The starting design is a 92-residue minibinder that lays its second helix against a largely helical face of its target, a MarR family transcriptional regulator from Chlorobiaceae.

Target sequence: MDSQAYTVKGLLGHELGVTSGVLRKVFASRIREHAKGISPEQLAVLVRLSSGEGFHQNEIAEYVLKDDATITRILDSLEEKGLAGRKRSVEDRRSNIAFITPEGRSLVERVFPLIVDLHKELVSGIDPLDVARVVTILGLVRNNALGLN

Starting binder sequence: SGPLAQEVQVGGIRVRVFQLSETRYLAKIRLRVGSKIRDYQAQLTKEEYEKVKELIQLMNEAGAKGDEYSAFAIFLNVLFIVEEAMERERRQ

Predicted starting complex, target first:
């Protein structure tokens, strides 16, 4: 046997990637009847927009932990679907303010309870404190990764 | 209700826990999602309170960093504990 064989199994980044892939499929299946073609990231942006009257793109990027280019692509898709809109900022004409449409708000109200129920199913049988600790640990790992750039 | 024992407010979430006696606590949750406000309320055992207390501390830490997404995810564990307690009360 080659003593230089390598594996990524058990490494945190690999485990996160595999788990994310499975979760995305389950998410898509759960919301299909109400919001076909809406990704978890798109829903997160819509939920953020539903909490106020409008947000600068950098505020959205910081909230969902995505870079500006990714947020632009998400907003483009949501705008094409009639779920979000954008307008120029009065205070900074180089930036836009994103807002949710009535159709987008209706979608959030229909889908969000389904996502909460899905989360409850996914963590079934797991100690609530362990679930919360995983969330905290992932945040720390993310911060470490961001600090490497 | 008795004295406030624990509290957190992050984003559209407010959780307050009041001590009713040495072994009983009253949890009140207000959750705002979009245009809807939902309220939850139940009495907790001391064991449930200790879990909620730790979860609230984690929510406060996430909120202090501006990480409302993590705070909401942690909050769902509080919500599930309170929902189980609500169901227990309905059986009594």
């Amino acid at each position: 046997m080659d003593s230089q064989a390598y594996t990524v199994k058990g490494l945190l980044g690999h485990e996160l990637g595999v788990t994310s892939g499975v979760l995305r499929k389950v998410f898509a299946s759960r919301i299909r009847e109400h919001a076909k073609g809406i990704s978890p990231e798109q829903l997160a942006v819509l939920v953020r927009l539903s909490s106020g009257e409008g947000f600068h793109q950098n505020e959205i990027a910081e909230y969902v932990l995505k870079d500006d280019a990714t947020i632009t692509r998400i907003l483009d898709s949501l705008e094409e679907k009639g779920l979000a809109g954008r307008k120029r900022s009065v205070e900074d004409r180089r930036s836009n303010i994103a807002f949710i449409t009535p159709e987008g708000r209706s979608l959030v109200e229909r889908v969000f309870p389904l996502i909460v129920d899905l989360h409850k199913e996914l963590v079934s049988g797991i100690d609530p404190l362990d679930v919360a600790r995983v969330v905290t640990i992932l945040g720390l790992v993310r911060n470490n990764a961001l600090g490497l750039n | 209700s008795g004295p406030l024992a624990q509290e957190v407010q992050v984003g559209g979430i407010r959780v307050r826990v009041f001590q009713l006696s040495e072994t009983r606590y009253l949890a009140k949750i207000r959750l705002r999602v979009g245009s809807k406000i939902r309220d939850y309320q139940a009495q907790l055992t001391k064991e449930e309170y200790e879990k909620v207390k730790e979860l609230i501390q984690l929510m406060n830490e996430a909120g202090a960093k501006g990480d409302e997404y993590s705070a909401f995810a942690i909050f769902l564990n509080v919500l599930f504990i309170v929902e189980e307690a609500m169901e227990r009360e309905r059986r009594q």

The binder's helix 2 covers a mostly hydrophobic stretch from target Phe112 to Val135, with salt bridges to target Arg48 and Lys120. Helix 1 meets target Leu129, while strand 3 and the following loop reach target Phe112 and Glu109. Nothing here is measured: both structures and outcomes are computed predictions. Each variant makes one swap in the baseline, the best binder so far.

## Variant 1: A73K

Binder Ala73, in helix 2, rests against target Val135. The A73K variant is predicted to lose a great deal of affinity. The model cannot place it reliably, probably because a charged side chain is costly to bury against valine.

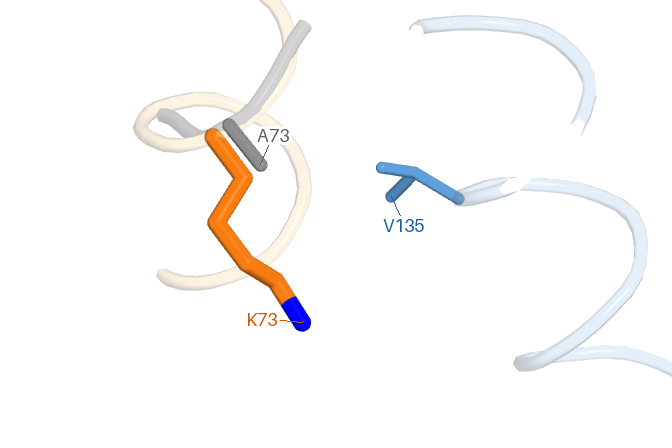
A73K beside target Val135, with the old side chain gray, the new one orange and target residues blue. Dashes in these pictures mark polar contacts in a single prediction; only those that persist from model to model count as bonds in the text.

## Variant 2: L76S

One turn along, binder Leu76 lies against target Val116 and His119. Given L76S, predicted binding drops sharply. No dependable arrangement of the complex emerges, suggesting that small, polar serine cannot replace leucine's hydrophobic bulk.

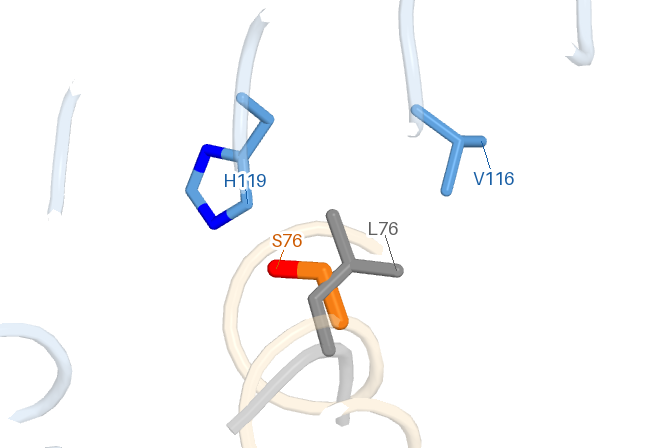
L76S with target Val116 and His119.

## Variant 3: G34V

Gly34, in a binder loop, grazes target Ser50 and Arg105. G34V is expected to impair binding severely. The binder's position becomes uncertain. Glycine may let the loop adopt a shape, or fit a space, that valine cannot.

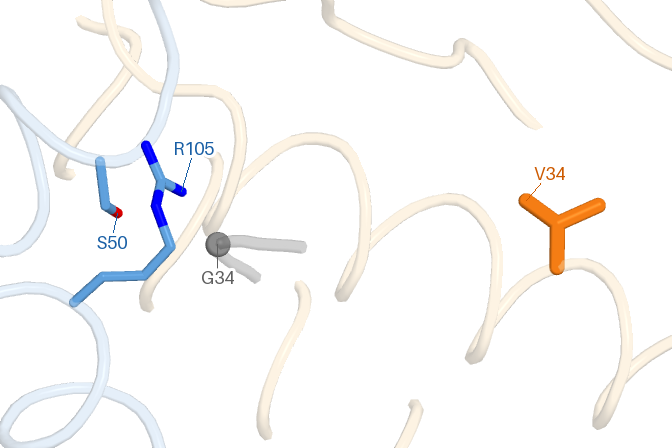
G34V laid onto the baseline's pose, near target Ser50 and Arg105.

## Variant 4: I81K

Binder Ile81, in helix 2, covers target Pro128. In the prediction, the I81K variant performs worse than the baseline. Lysine only brushes the proline, so the likely cost is lost nonpolar packing against its ring.

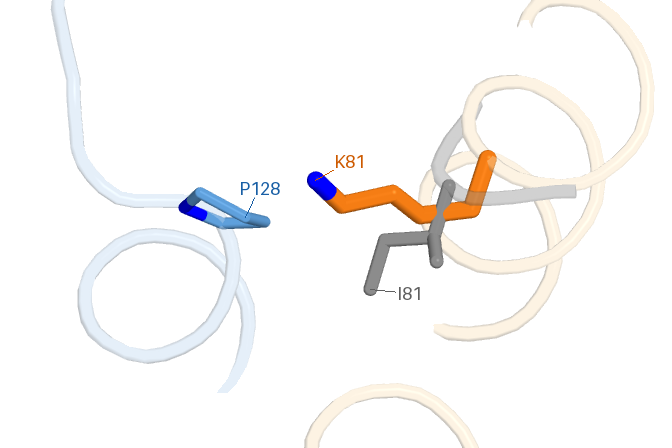
I81K with target Pro128.

## Variant 5: L55M

Binder Leu55, in helix 1, touches target Leu129. The model says L55M strengthens the interface, and it joins the baseline. Methionine keeps that contact and adds target Pro128 and Ala132. Its longer, flexible chain probably spreads further across this hydrophobic patch.

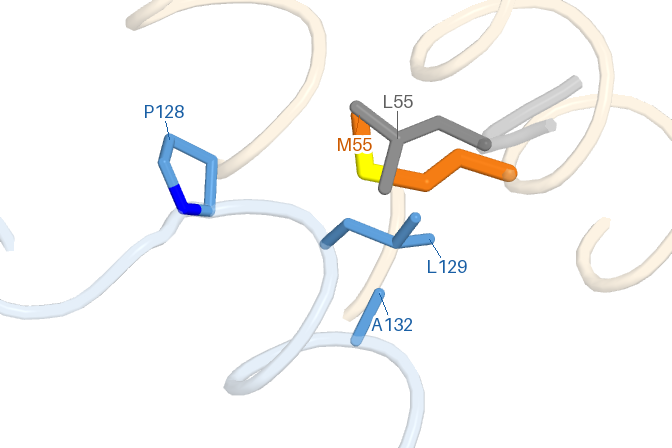
L55M with target Pro128, Leu129 and Ala132.

## Variant 6: S35T

Ser35, in the binder's loop, hydrogen-bonds to target Glu109 through both backbone and side chain. The S35T variant roughly keeps its predicted affinity, so the baseline stands. Threonine also carries a hydroxyl and preserves this bonding, which may explain the tie, although binder Leu76 loses touch with target Val116.

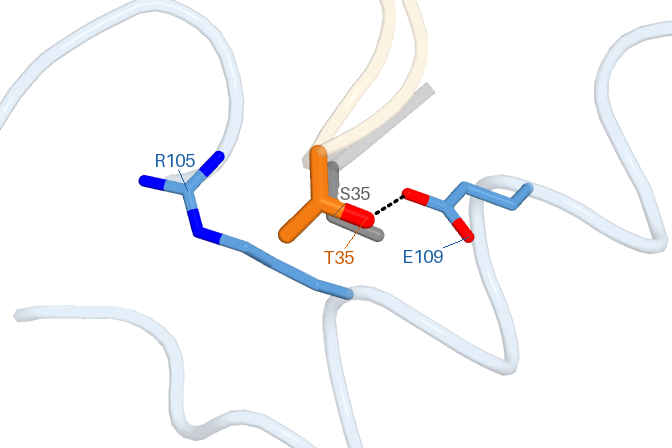
S35T with target Arg105 and Glu109.

## Variant 7: K51T

Binder Lys51, in helix 1, forms a salt bridge with target Asp127 and leans on Leu129. With K51T, modelled binding drops. Threonine loses the bridge and hardly reaches the leucine. Lysine seems useful for both its charged tip and its long hydrocarbon stem.

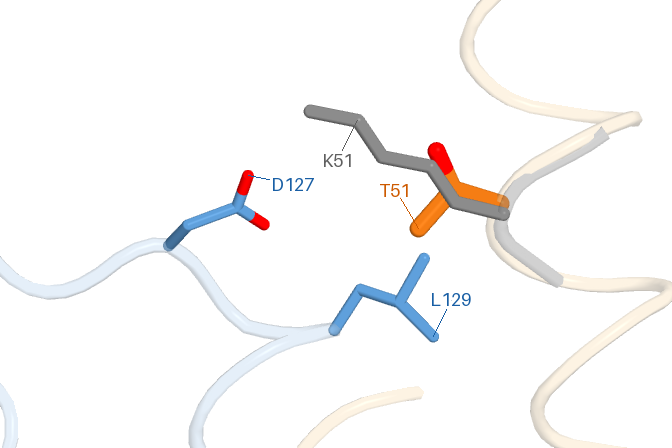
K51T with target Asp127 and Leu129.

## Variant 8: G34Q

In the current baseline, binder Gly34 lightly touches target Ser50, Arg105 and Glu109. G34Q is predicted to impair binding greatly. The model finds no convincing placement, so glutamine's polarity apparently suits this loop no better than valine's branching.

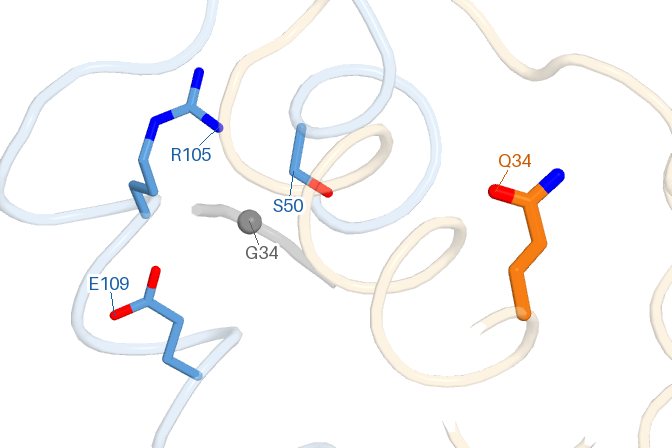
G34Q laid onto the baseline's pose, near target Ser50, Arg105 and Glu109.

## Variant 9: G34L

G34L puts leucine at the same loop position, where glycine skims those target residues. The variant's computed performance is far worse than the baseline's. Again the complex is poorly defined. With such different side chains faring alike, the likely requirement is glycine's tiny size or backbone freedom.

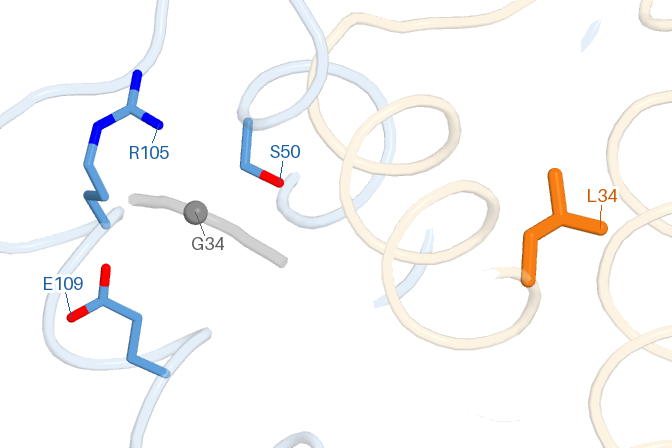
G34L laid onto the baseline's pose, near target Ser50, Arg105 and Glu109.

## Variant 10: L76V

L76V shortens the helix 2 side chain that meets target Val116 and His119. According to the model, the swap weakens the interface. Valine makes no lasting target contact. Hydrophobicity alone seems insufficient here, since the side chain must also span the gap.

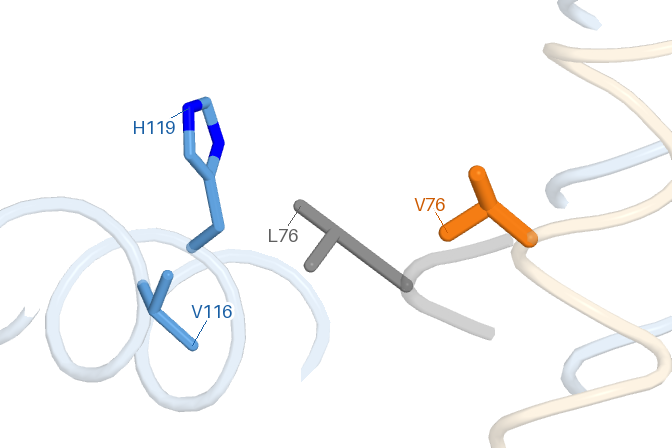
L76V with target Val116 and His119.

## Variant 11: I74M

Binder Ile74, in helix 2, sits against target Ala132 and Val135. The I74M variant suffers a large loss of predicted affinity. Methionine merely grazes target Ala132 and Thr136. Elsewhere, binder Lys51 loses its salt bridge to target Asp127, and binder Met55 and Leu76 part from target Ala132 and Val116, respectively. Such widespread losses suggest that replacing a compact, branched side chain disturbs how both helices sit.

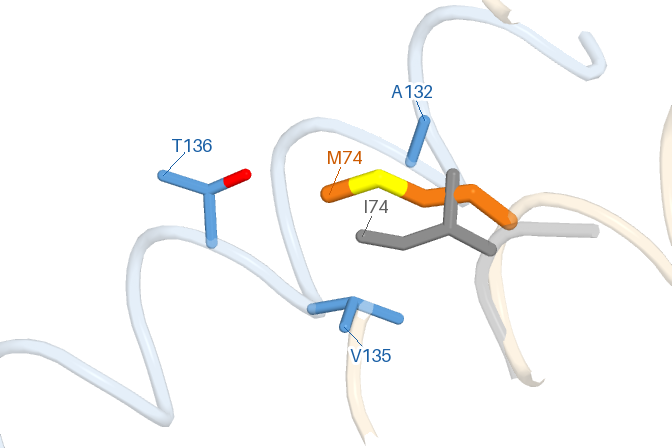
I74M with target Ala132, Val135 and Thr136.

## Variant 12: R38Y

Binder Arg38, on strand 4, has no consistent contact with the target. Given R38Y, predicted binding rises, and the baseline now carries it alongside L55M. Tyrosine only skims target Glu109 and Pro113, so the contacts do not readily explain the gain.

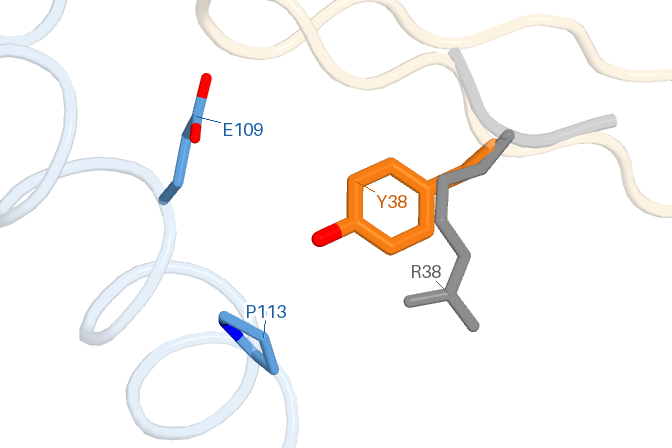
R38Y with target Glu109 and Pro113.

## Variant 13: N77S

Binder Asn77, in helix 2, hydrogen-bonds to target His119 and touches Pro128 and Val131. N77S probably makes little difference to modelled binding, and is not kept. Serine stays against target Pro128 and hydrogen-bonds to its backbone, perhaps trading one polar anchor for another. Binder Met55 and Phe80 lose contact with target Ala132 and Lys120, respectively, and binder Arg32 nears the like-charged target Arg105, all without evident net cost.

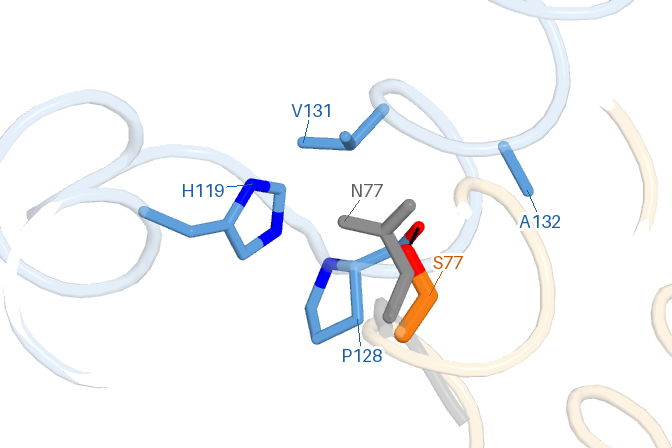
N77S with target His119, Pro128, Val131 and Ala132.

## Variant 14: Y25F

Binder Tyr25, on strand 3, makes no sustained target contact. The Y25F variant is predicted to perform on par with the baseline, which stays as it is. Phenylalanine does not engage the target either, so the hydroxyl appears dispensable, though binder Lys51 slips off target Leu129.

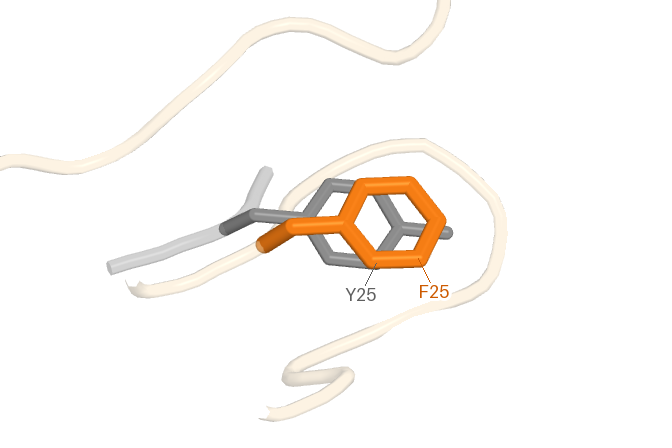
Y25F, with no target residue close enough to draw.

## Variant 15: F80L

Binder Phe80, in helix 2, now rests on target Lys120 and Pro128. The model indicates that F80L strengthens the interface, and the swap enters the baseline. Leucine keeps both partners and adds target His119, while binder Tyr38 settles onto target Phe112. The smaller side chain may let the binder seat better, outweighing binder Met55's lost contact with target Pro128 and binder Glu83's lost salt bridge to target Lys120.

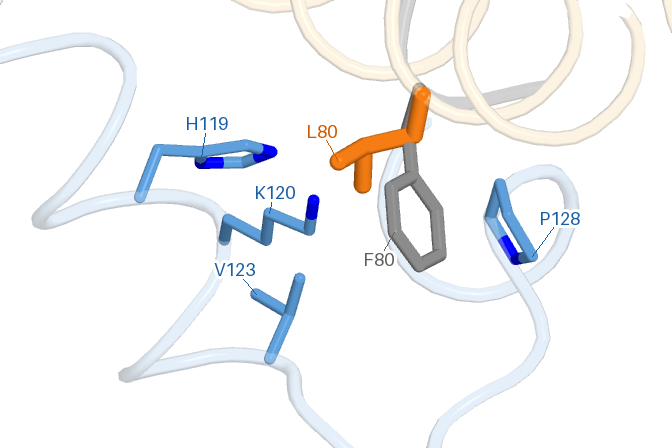
F80L with target His119, Lys120, Val123 and Pro128.

## Variant 16: L31A

Binder Leu31, on strand 3, touches target Phe112. The L31A variant holds about the same predicted affinity and is not carried forward. Alanine gives up the contact, possibly at little cost because other binder residues also surround that ring.

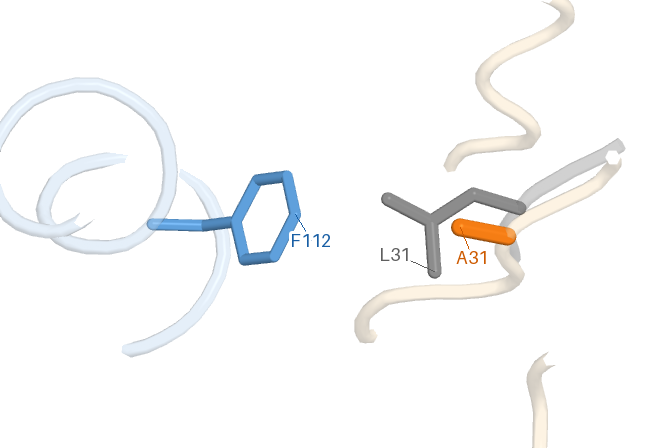
L31A with target Phe112.

## Variant 17: I74V

In this baseline, binder Ile74 lies against target Val135. With I74V, computed binding stays about level, so isoleucine remains. Valine meets target Ala132 and Val135, and binder Leu58 picks up target Thr136. Unlike methionine, valine shares isoleucine's branch next to the backbone, which may be the shape this site needs.

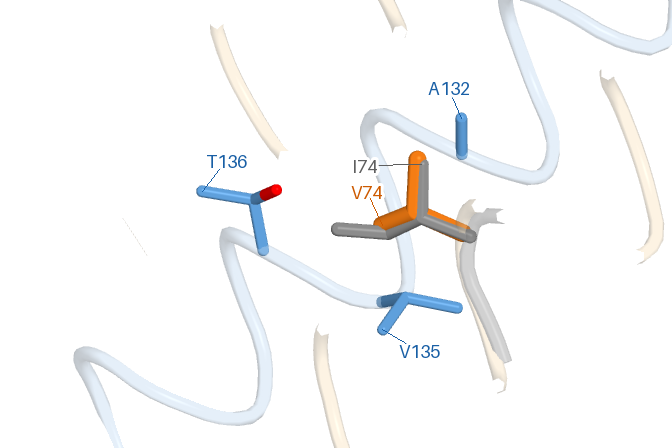
I74V with target Ala132, Val135 and Thr136.

## Variant 18: A73L

A73L enlarges the helix 2 alanine that touches target Val135. The model says the swap leaves the interface about as strong as before, and alanine stays. Leucine rests on the same valine. Since there is room for it, lysine's earlier trouble probably stems more from charge than from size.

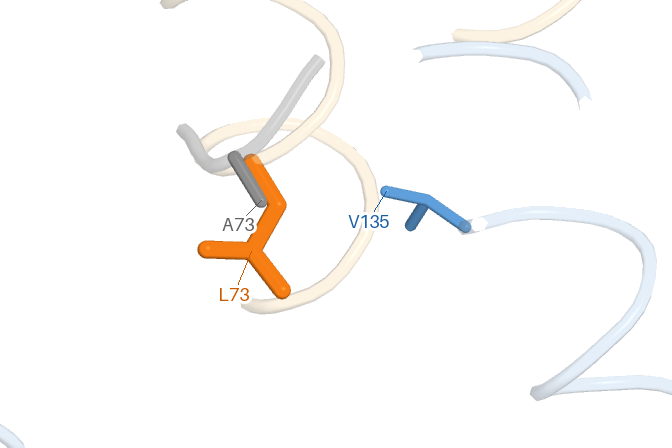
A73L with target Val135.

## The resulting design

The best design overall combines L55M, R38Y and F80L. It is predicted to bind far better than the start, and its interface is modelled with confidence.

Final binder sequence: SGPLAQEVQVGGIRVRVFQLSETRYLAKIRLRVGSKIYDYQAQLTKEEYEKVKEMIQLMNEAGAKGDEYSAFAIFLNVLLIVEEAMERERRQ

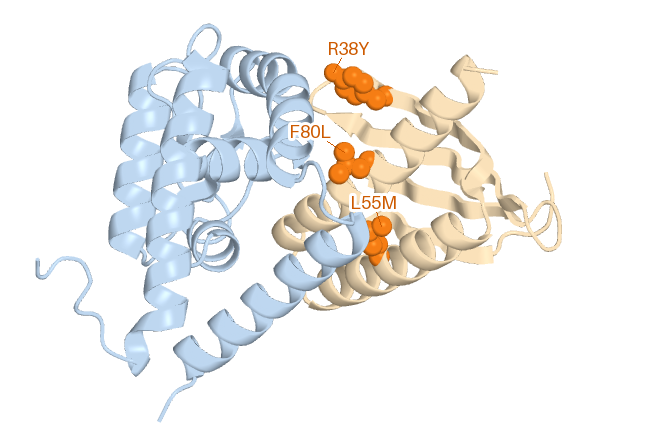
The whole final complex, with the target pale blue, the binder pale orange and side chains that differ from the start as orange spheres.

Against this target, the predictions favor a well-fitted hydrophobic face on the binder's helix 2. That means alanine or leucine at 73 and isoleucine or valine at 74 against target Val135, leucines at 76 and 80 by target His119, and isoleucine at 81 over target Pro128. On helix 1, they favor methionine at 55 for the patch around target Leu129, and lysine at 51 to pair with target Asp127.

In the binder's loop and neighbouring strand, they favor glycine at 34, serine or threonine at 35 to hydrogen-bond with target Glu109, and tyrosine over arginine at 38. Binder positions 25, 31 and 77 tolerate the swaps tried. The changes the predictions warn against are lysine at 73 or 81, shorter side chains at 51 or 76, methionine at 74, and replacing the glycine at 34.